The target was a DUF739 domain-containing protein from Selenomonas, or possibly one domain of it, and the binder was a nanobody of 124 residues. All structures and binding outcomes were computed, and none was tested by experiment.

Target sequence: MGAQFNYNKLKGRIVEKLGSQTALATQMGISAITLTQKLKGRVAFKNDEILHMSRILDIPSNDIPVYFFCNED

Starting nanobody: DVQLVESGGGLVHPGGSLRLSCAASGRTRGIAAMGWFRQAPGKDREFVAAISWSGGSTYYADSVQGRFTISRDNDKNSVYLQMNSLKPEDTAVYYCAAKVLVREYGEPIERLYWGRGTQVTVSS

Co-folded model of the target and the binder:
Amino acid sequence: MGAQFNYNKLKGRIVEKLGSQTALATQMGISAITLTQKLKGRVAFKNDEILHMSRILDIPSNDIPVYFFCNED
Amino acid sequence: DVQLVESGGGLVHPGGSLRLSCAASGRTRGIAAMGWFRQAPGKDREFVAAISWSGGSTYYADSVQGRFTISRDNDKNSVYLQMNSLKPEDTAVYYCAAKVLVREYGEPIERLYWGRGTQVTVSS
């Protein structure tokens, strides 16, 4: 019934804007391991983390759902 | 597993209003967000609105901003979409969606669940 959620579009944006997930983790102030677990869907992003990442990645608020609420196949 | 049941669709004239409801049942403990998507014939499913479950932050597509309002009732595991100033372009099947953190093989994983949809038709 439910499909596994994936962050494929977000991962693409991270590479486009910062070049690596490690660079994003550094700017967010979290470990690279923690970010990897969140991007695998094993730990949910908190609302303040979504907003913080969106500022770092230059994602307008109206586009946030594309990255955090939509699956990309 | 999680089941989503939408209601409130129908036929309405341009400028009218409808209120959609979606109730989640089953393994609902891990709901992180709920929202609405829509699909018009021959088009891709598109995002309409979402609300985060714990913080209550709302997100809207540009095409509906200012006309649609999403709200929630956490006690009933339900989300609502108030649709005002409806236009023919809003005609679509509206799907409820929920992002839920569940455990599989002892490991947590986020899954996206969909309702069956409810038809909204805006026509003169």
């Amino acid at each position: 019934m439910g499909a596994q959620f994936n962050y494929n579009k977000l991962k693409g944006r991270i590479v486009e804007k910062l070049g690596s997930q490690t660079a994003l983790a550094t700017q967010m102030g979290i470990s690279a391991i923690t970010l990897t677990q969140k991007l695998k869907g094993r730990v949910a992003f908190k609302n303040d983390e979504i907003l913080h990442m969106s500022r770092i990645l230059d994602i307008p608020s109206n586009d946030i759902p594309v990255y955090f609420f939509c699956n990309e196949d | 597993d999680v089941q989503l049941v939408e209601s409130g669709g129908g036929l309405v004239h341009p400028g009218g209003s409808l209120r959609l409801s979606c109730a989640a049942s089953g393994r609902t403990r891990g709901i992180a967000a709920m929202g609405w998507f829509r699909q018009a014939p021959g088009k891709d499913r598109e995002f309409v609105a979402a609300i985060s479950w714990s913080g209550g932050s709302t997100y809207y597509a540009d095409s509906v901003q200012g006309r649609f309002t999403i709200s929630r009732d956490n006690d009933k595991n339900s989300v609502y979409l108030q649709m005002n100033s409806l236009k023919p372009e809003d005609t679509a099947v509206y799907y409820c969606a929920a992002k839920v953190l569940v455990r599989e093989y002892g490991e947590p994983i986020e899954r996206l669940y969909w309702g069956r949809g409810t038809q909204v038709t805006v026509s003169s």

Residues are numbered sequentially along each chain, not by an antibody scheme. The site on the target combined its N-terminal stretch (M1 to Y7), a loop (G41 to F45) and a largely helical surface bearing N47, N62, I64, P65, F68 and F69. The binder's CDR3 lay mainly along the first two, while CDR1, CDR2 and framework residues faced the helices. Each variant was made from the best design so far, called the baseline, and compared with it.

The first variant, S52G/E110A, was predicted to bind far more weakly than the baseline and had no reliable pose. S52 in CDR2 had only grazed the target's N47, but E110 in CDR3 had hydrogen-bonded to the target's Y7, packed against G41 and A44, and paired its backbone with F5 and G41. Losing the carboxylate was the likelier cause, although the pair did not isolate it.

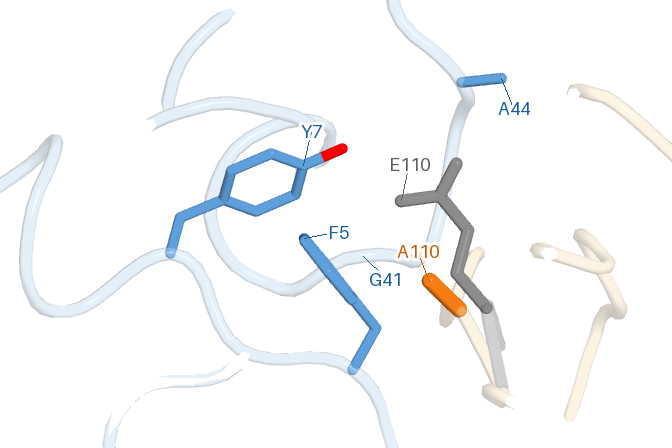
E110A, overlaid on the baseline pose near the target's F5, Y7, G41 and A44, with the old side chain gray, the new one orange and target residues blue. The close-ups each come from a single predicted structure, whose polar contacts are dashed; a bond that most other predictions lack is treated as absent in the text.

With L112I, modelled binding ended up much worse, and no placement was convincing. L112 in CDR3 had paired its backbone with the target's A3 and rested against F5 and N71. Isoleucine is as hydrophobic as leucine but branches next to the backbone, which suggested a problem of shape.

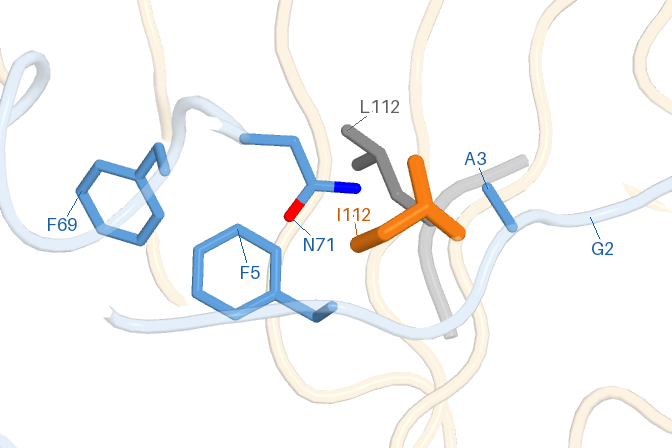
L112I, overlaid on the baseline pose near the target's A3, F5 and N71.

Under E110Q, the predicted interface became far weaker, leaving the pose uncertain. Glutamine keeps the size of glutamate but replaces its charged carboxylate with a neutral amide. The hydrogen bond to the target's Y7, and perhaps the seating of the surrounding loop, therefore appeared to depend on the acid.

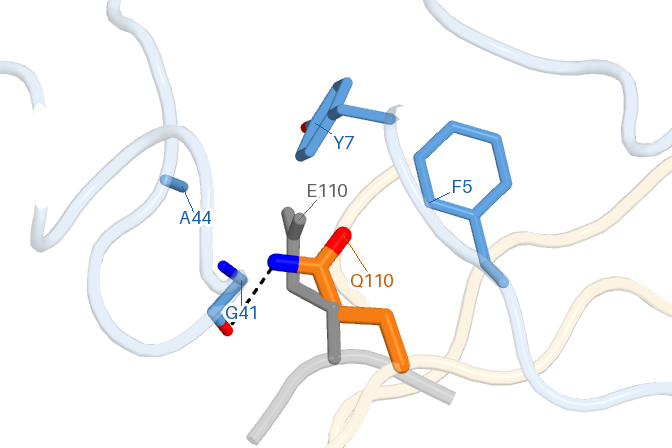
E110Q beside the target's F5, Y7, G41 and A44.

The L101A/Y113R variant was computed to bind much more weakly and could not be placed with confidence. In CDR3, L101 had brushed the target's G41 and R42, while Y113 had lain against M1 and G2. Either shortening the leucine or trading the ring for a charge could have removed useful nonpolar surface.

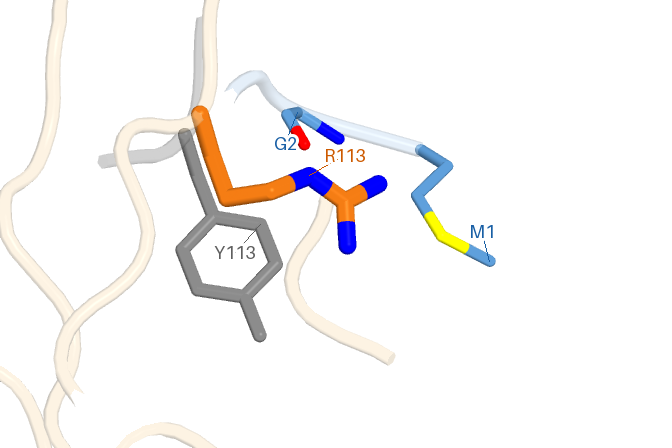
Y113R beside the target's M1 and G2.

As for Y59W/R111W, predicted binding was far worse, with no dependable pose. Y59 in CDR2 had hydrogen-bonded to the target's N47 and covered I64, P65 and F69. R111 in CDR3 had bonded to the backbone of the target's G2 and lain along A3 and Q4. A bulky indole may have fitted poorly at either position.

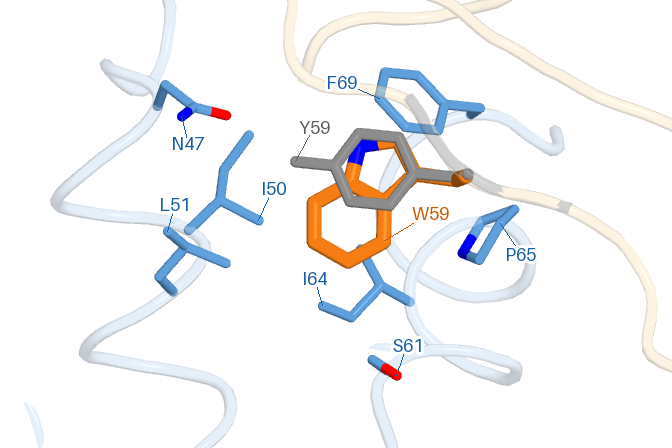
Y59W, overlaid on the baseline pose near the target's N47, I64, P65 and F69.

P108L/L112N left the modelled interface much weaker and its geometry unresolved. P108 in CDR3 had packed against the target's R42, and replacing it removed a restraint on the loop. Asparagine at 112 meanwhile put a polar amide where leucine had met the target's F5. Either could have caused the loss.

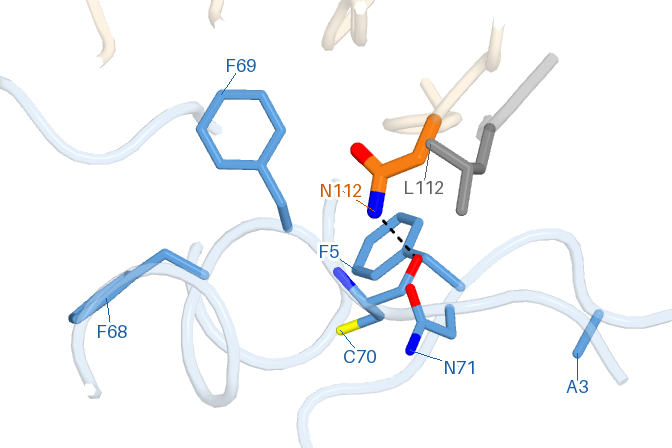
L112N near the target's A3, F5 and N71.

The L112M variant was predicted to bind more strongly and became the baseline. Methionine kept the backbone pairing with the target's A3 and the packing against F5, while giving up N71. Elsewhere, the binder's F47 reached the target's C70, S52 hydrogen-bonded to N47, and R111 packed against G2. A flexible, unbranched hydrophobic chain may have let the whole interface settle more closely.

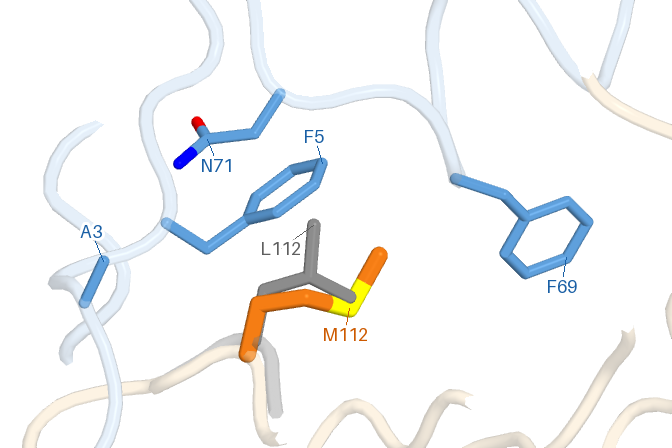
L112M beside the target's A3, F5, F69 and N71.

With Y59E, computed binding ended up far worse, and no credible pose emerged. The substitution replaced a ring with a carboxylate over the target's I64, P65 and F69. Stripping water from a charge against such a nonpolar patch is costly, which probably compounded the loss of packing.

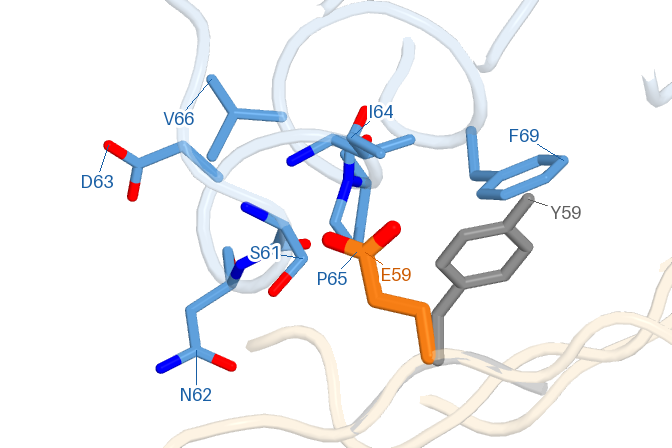
Y59E, overlaid on the baseline pose near the target's I64, P65 and F69.

Under A32L/Y59F, the predicted interface became stronger, and both substitutions were carried forward. In CDR1, leucine packed against the target's A44, which alanine had scarcely reached. F59 stayed on the target's I64 and P65 but lost the N47 hydrogen bond and the F69 contact, while the binder's M112 gained contact with F69. The tyrosine hydroxyl thus seemed dispensable, though the gain could not be assigned to either substitution.

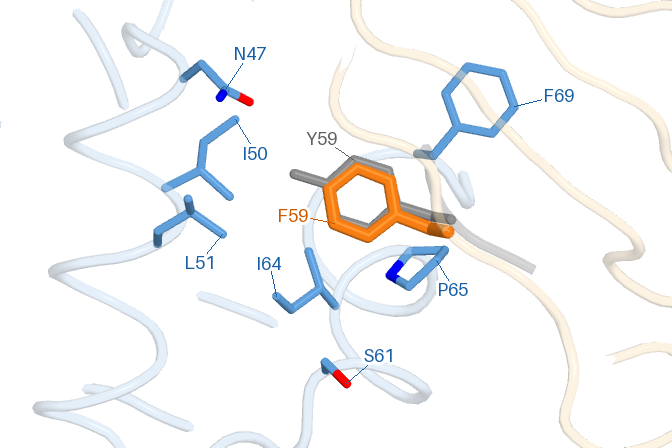
Y59F beside the target's N47, I64, P65 and F69.

The M34A/M112I variant was modelled as binding far more weakly. Position 34 in CDR1 only skimmed the target's F69 with either residue. I112, however, lost the target's A3, F5 and F69 and lay against P65 and V66 instead. The binder's D1 also left the target's M1, and its D62 lost a hydrogen bond to N62. This rearrangement agreed with the earlier result for isoleucine, although shrinking M34 might also have disturbed the nanobody's core.

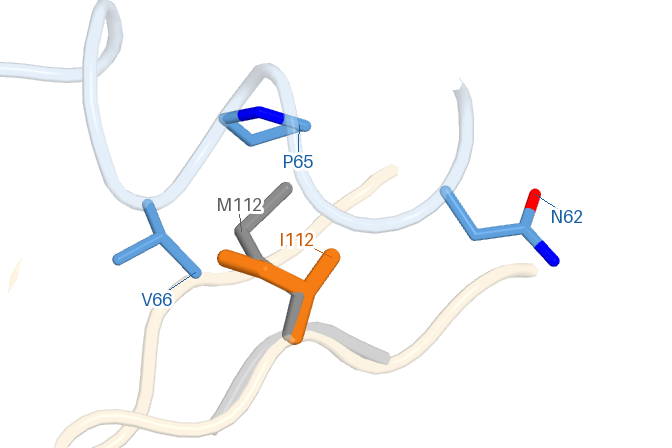
M112I near the target's N62, P65 and V66, with the baseline binder overlaid on the new pose.

As for L101K/R111K, predicted binding was much worse. K101 barely reached the target's R42, a like charge, and K111 kept its packing against G2 and A3 but lost arginine's hydrogen bond to the G2 backbone. Although the binder's P108 gained contact with R42, I109 left the target's Q4 and E110 lost its backbone bond to G41. Together the lysines appeared to loosen CDR3.

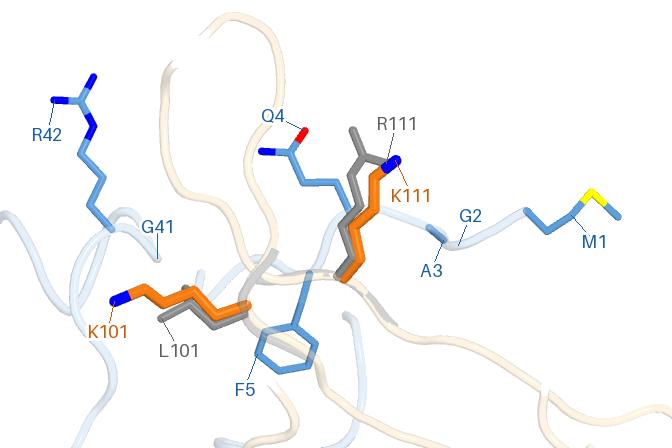
R111K and L101K near the target's G2, A3, G41 and R42.

A33M/S57D/L101M/Y105D gave a stronger computed interface and became the baseline. The clearest change was at M101, which packed along the target's R42, V43 and A44, where leucine had only brushed the loop. M33 kept contact with the target's F69, D57 kept the hydrogen bond to N47, and position 105 had no steady contact before or after. The binder's D62 lost its bond to the target's N62. The longer reach of M101 was a plausible source of the gain, but it was not tested alone.

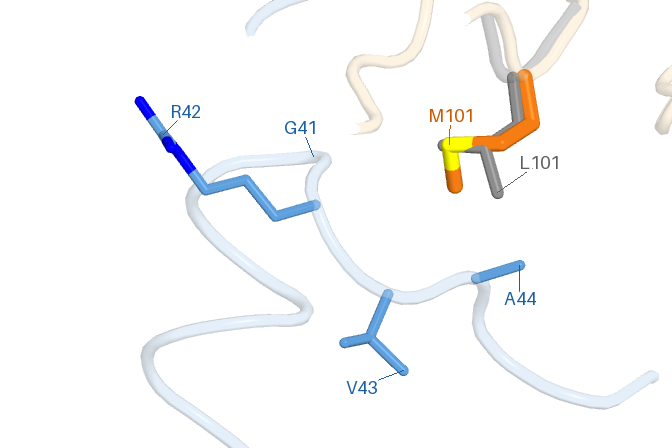
L101M beside the target's G41, R42, V43 and A44.

The A97D/K99D/I109V/E110L variant was expected to bind far more weakly and had no trustworthy pose. All these substitutions lay in CDR3. A97 had touched the target's F69, and K99 had packed against F5 and F69 while hydrogen-bonding to Y7 and the F68 backbone. I109 had covered the target's Q4 and G41. The variant put acids beside aromatic rings, shortened 109 and removed the E110 carboxylate, leaving several possible causes.

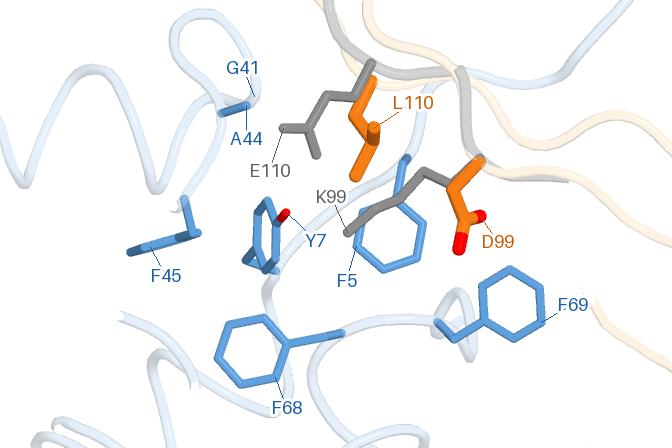
E110L and K99D, overlaid on the baseline pose near the target's F5, Y7, G41 and F69.

With K99V/M101D, modelled binding ended up much worse, and the placement was again unreliable. Valine lacked lysine's reach and could not supply its hydrogen bonds to the target's Y7 and F68. Aspartate at 101 gave up methionine's nonpolar surface, and any attraction to the target's R42 evidently did not rescue the pair.

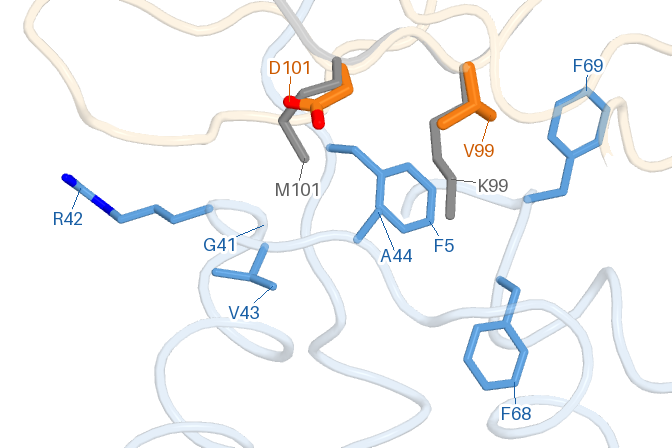
K99V and M101D, overlaid on the baseline pose near the target's F5, R42, V43, A44 and F68.

Under F59L, the predicted interface became far weaker, even though leucine still touched the target's I64 and P65. The binder's A97 lost the target's F69, and D62 replaced the binder's Q65 as the hydrogen-bond partner of N62. These shifts explained little of so large a loss, but a flat ring may have fitted against the proline better than a branched chain.

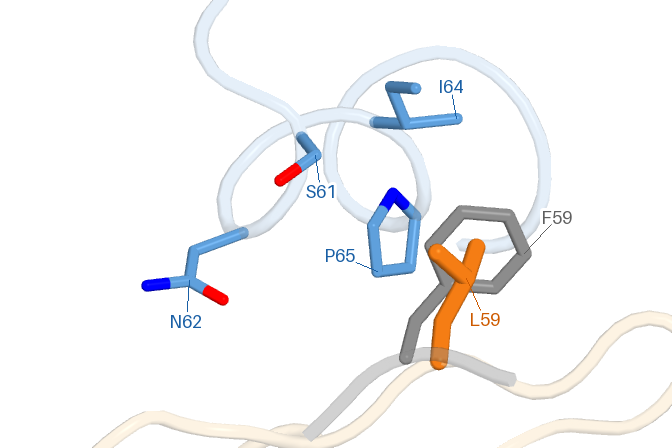
F59L beside the target's S61, N62, I64 and P65.

The M34V/G35E/K99Y/E110T variant was computed to bind much more weakly, with no well-supported pose. M34 and G35 in CDR1 had been at the fringe of the target's F69, where glutamate would add bulk and charge. The CDR3 substitutions replaced both side chains that had hydrogen-bonded to the target's Y7. The individual effects could not be separated.

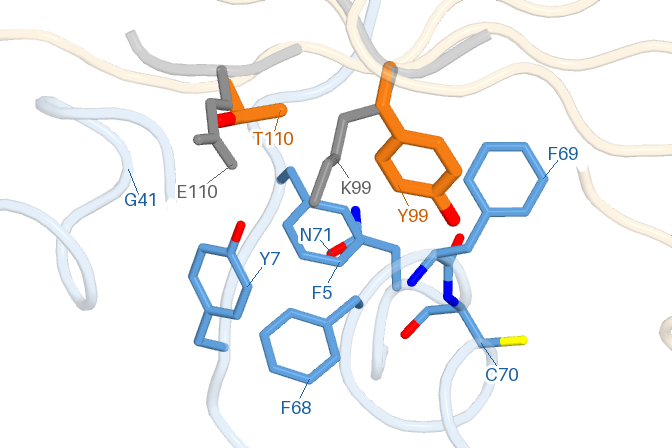
E110T and K99Y, overlaid on the baseline pose near the target's F5, Y7, G41 and F68.

As for F59V, predicted binding was worse, though by less than with leucine. Valine kept the target's P65 but touched N62 in place of I64. As before, the binder's A97 lost F69 and D62 took over from Q65. The result again favored a ring, but the contacts did not explain why the smaller residue cost less.

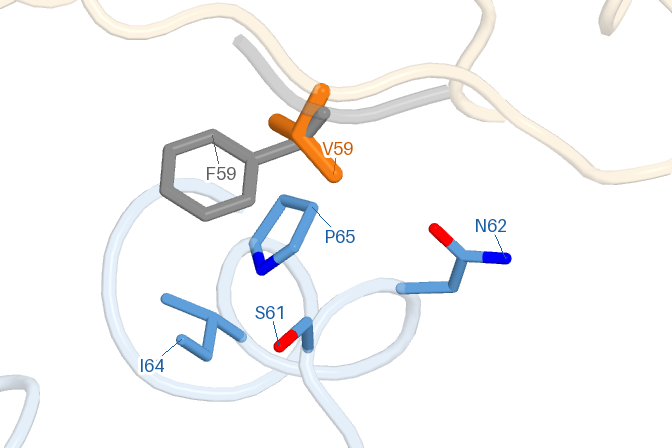
F59V beside the target's N62, I64 and P65.

D57P left the modelled interface neither clearly stronger nor weaker, and the baseline was retained. Proline in CDR2 gave up aspartate's hydrogen bond to the target's N47, but the binder's S54 formed one instead. N47 apparently could take its partners from several positions on this loop.

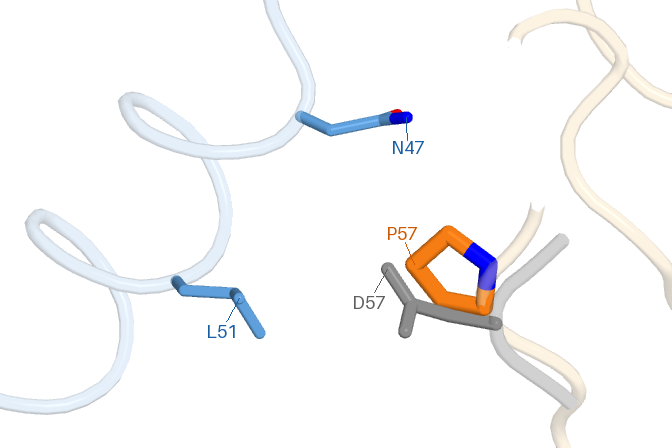
D57P near the target's N47 and L51.

The L32F/S52N/S54L/D57H variant was predicted to bind far more weakly. N52 and H57 both still hydrogen-bonded to the target's N47, with H57 also packing against it, and L54 remained peripheral. F32, however, largely lost leucine's contact with the target's A44, and the shifts at the binder's A97, D62 and Q65 recurred. The larger side chains may have displaced the binder slightly, and keeping bonds to N47 was not enough.

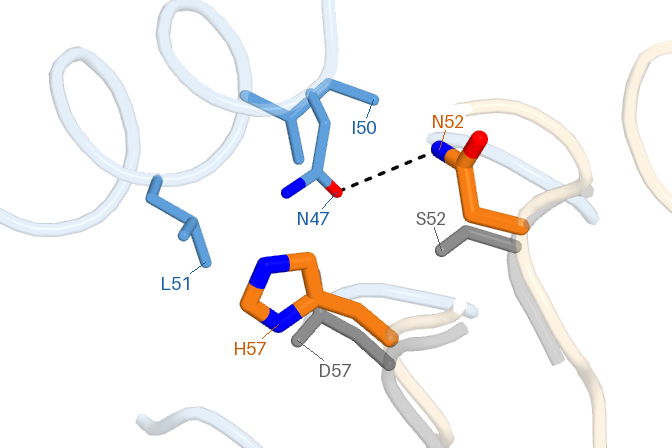
D57H and S52N near the target's N47, I50 and L51.

The best design overall carried A32L/A33M/S57D/Y59F/L101M/Y105D/L112M. It was predicted to bind far better than the starting nanobody, through a confidently modelled interface.

Final nanobody: DVQLVESGGGLVHPGGSLRLSCAASGRTRGILMMGWFRQAPGKDREFVAAISWSGGDTFYADSVQGRFTISRDNDKNSVYLQMNSLKPEDTAVYYCAAKVMVREDGEPIERMYWGRGTQVTVSS

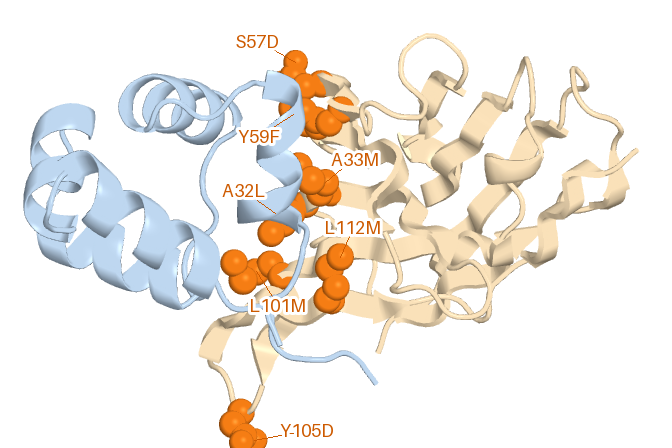
The final complex, with the target pale blue, the binder pale orange and the side chains that differ from the start shown as orange spheres.

The predictions favored a binder whose CDR3 paired its backbone with the target's A3, F5 and G41. Within that loop they favored glutamate at 110 facing the target's Y7, where even glutamine was a poor replacement, and a flexible hydrophobic methionine at 112 near F69. Over the target's I64 and P65 they favored a six-membered aromatic ring at 59, with no apparent need for a hydroxyl.

With less certainty, because these positions changed only alongside others, the models favored lysine at 99 reaching the target's Y7 and F68 backbone, arginine at 111 bonding to the G2 backbone, and M101 and L32 covering the surface from R42 to A44. Position 57, beside the target's N47, appeared more tolerant. The changes to avoid, as far as the predictions went, were removing the acid at 110, placing isoleucine or probably a polar residue at 112, and exchanging the ring at 59 for an acidic or aliphatic side chain.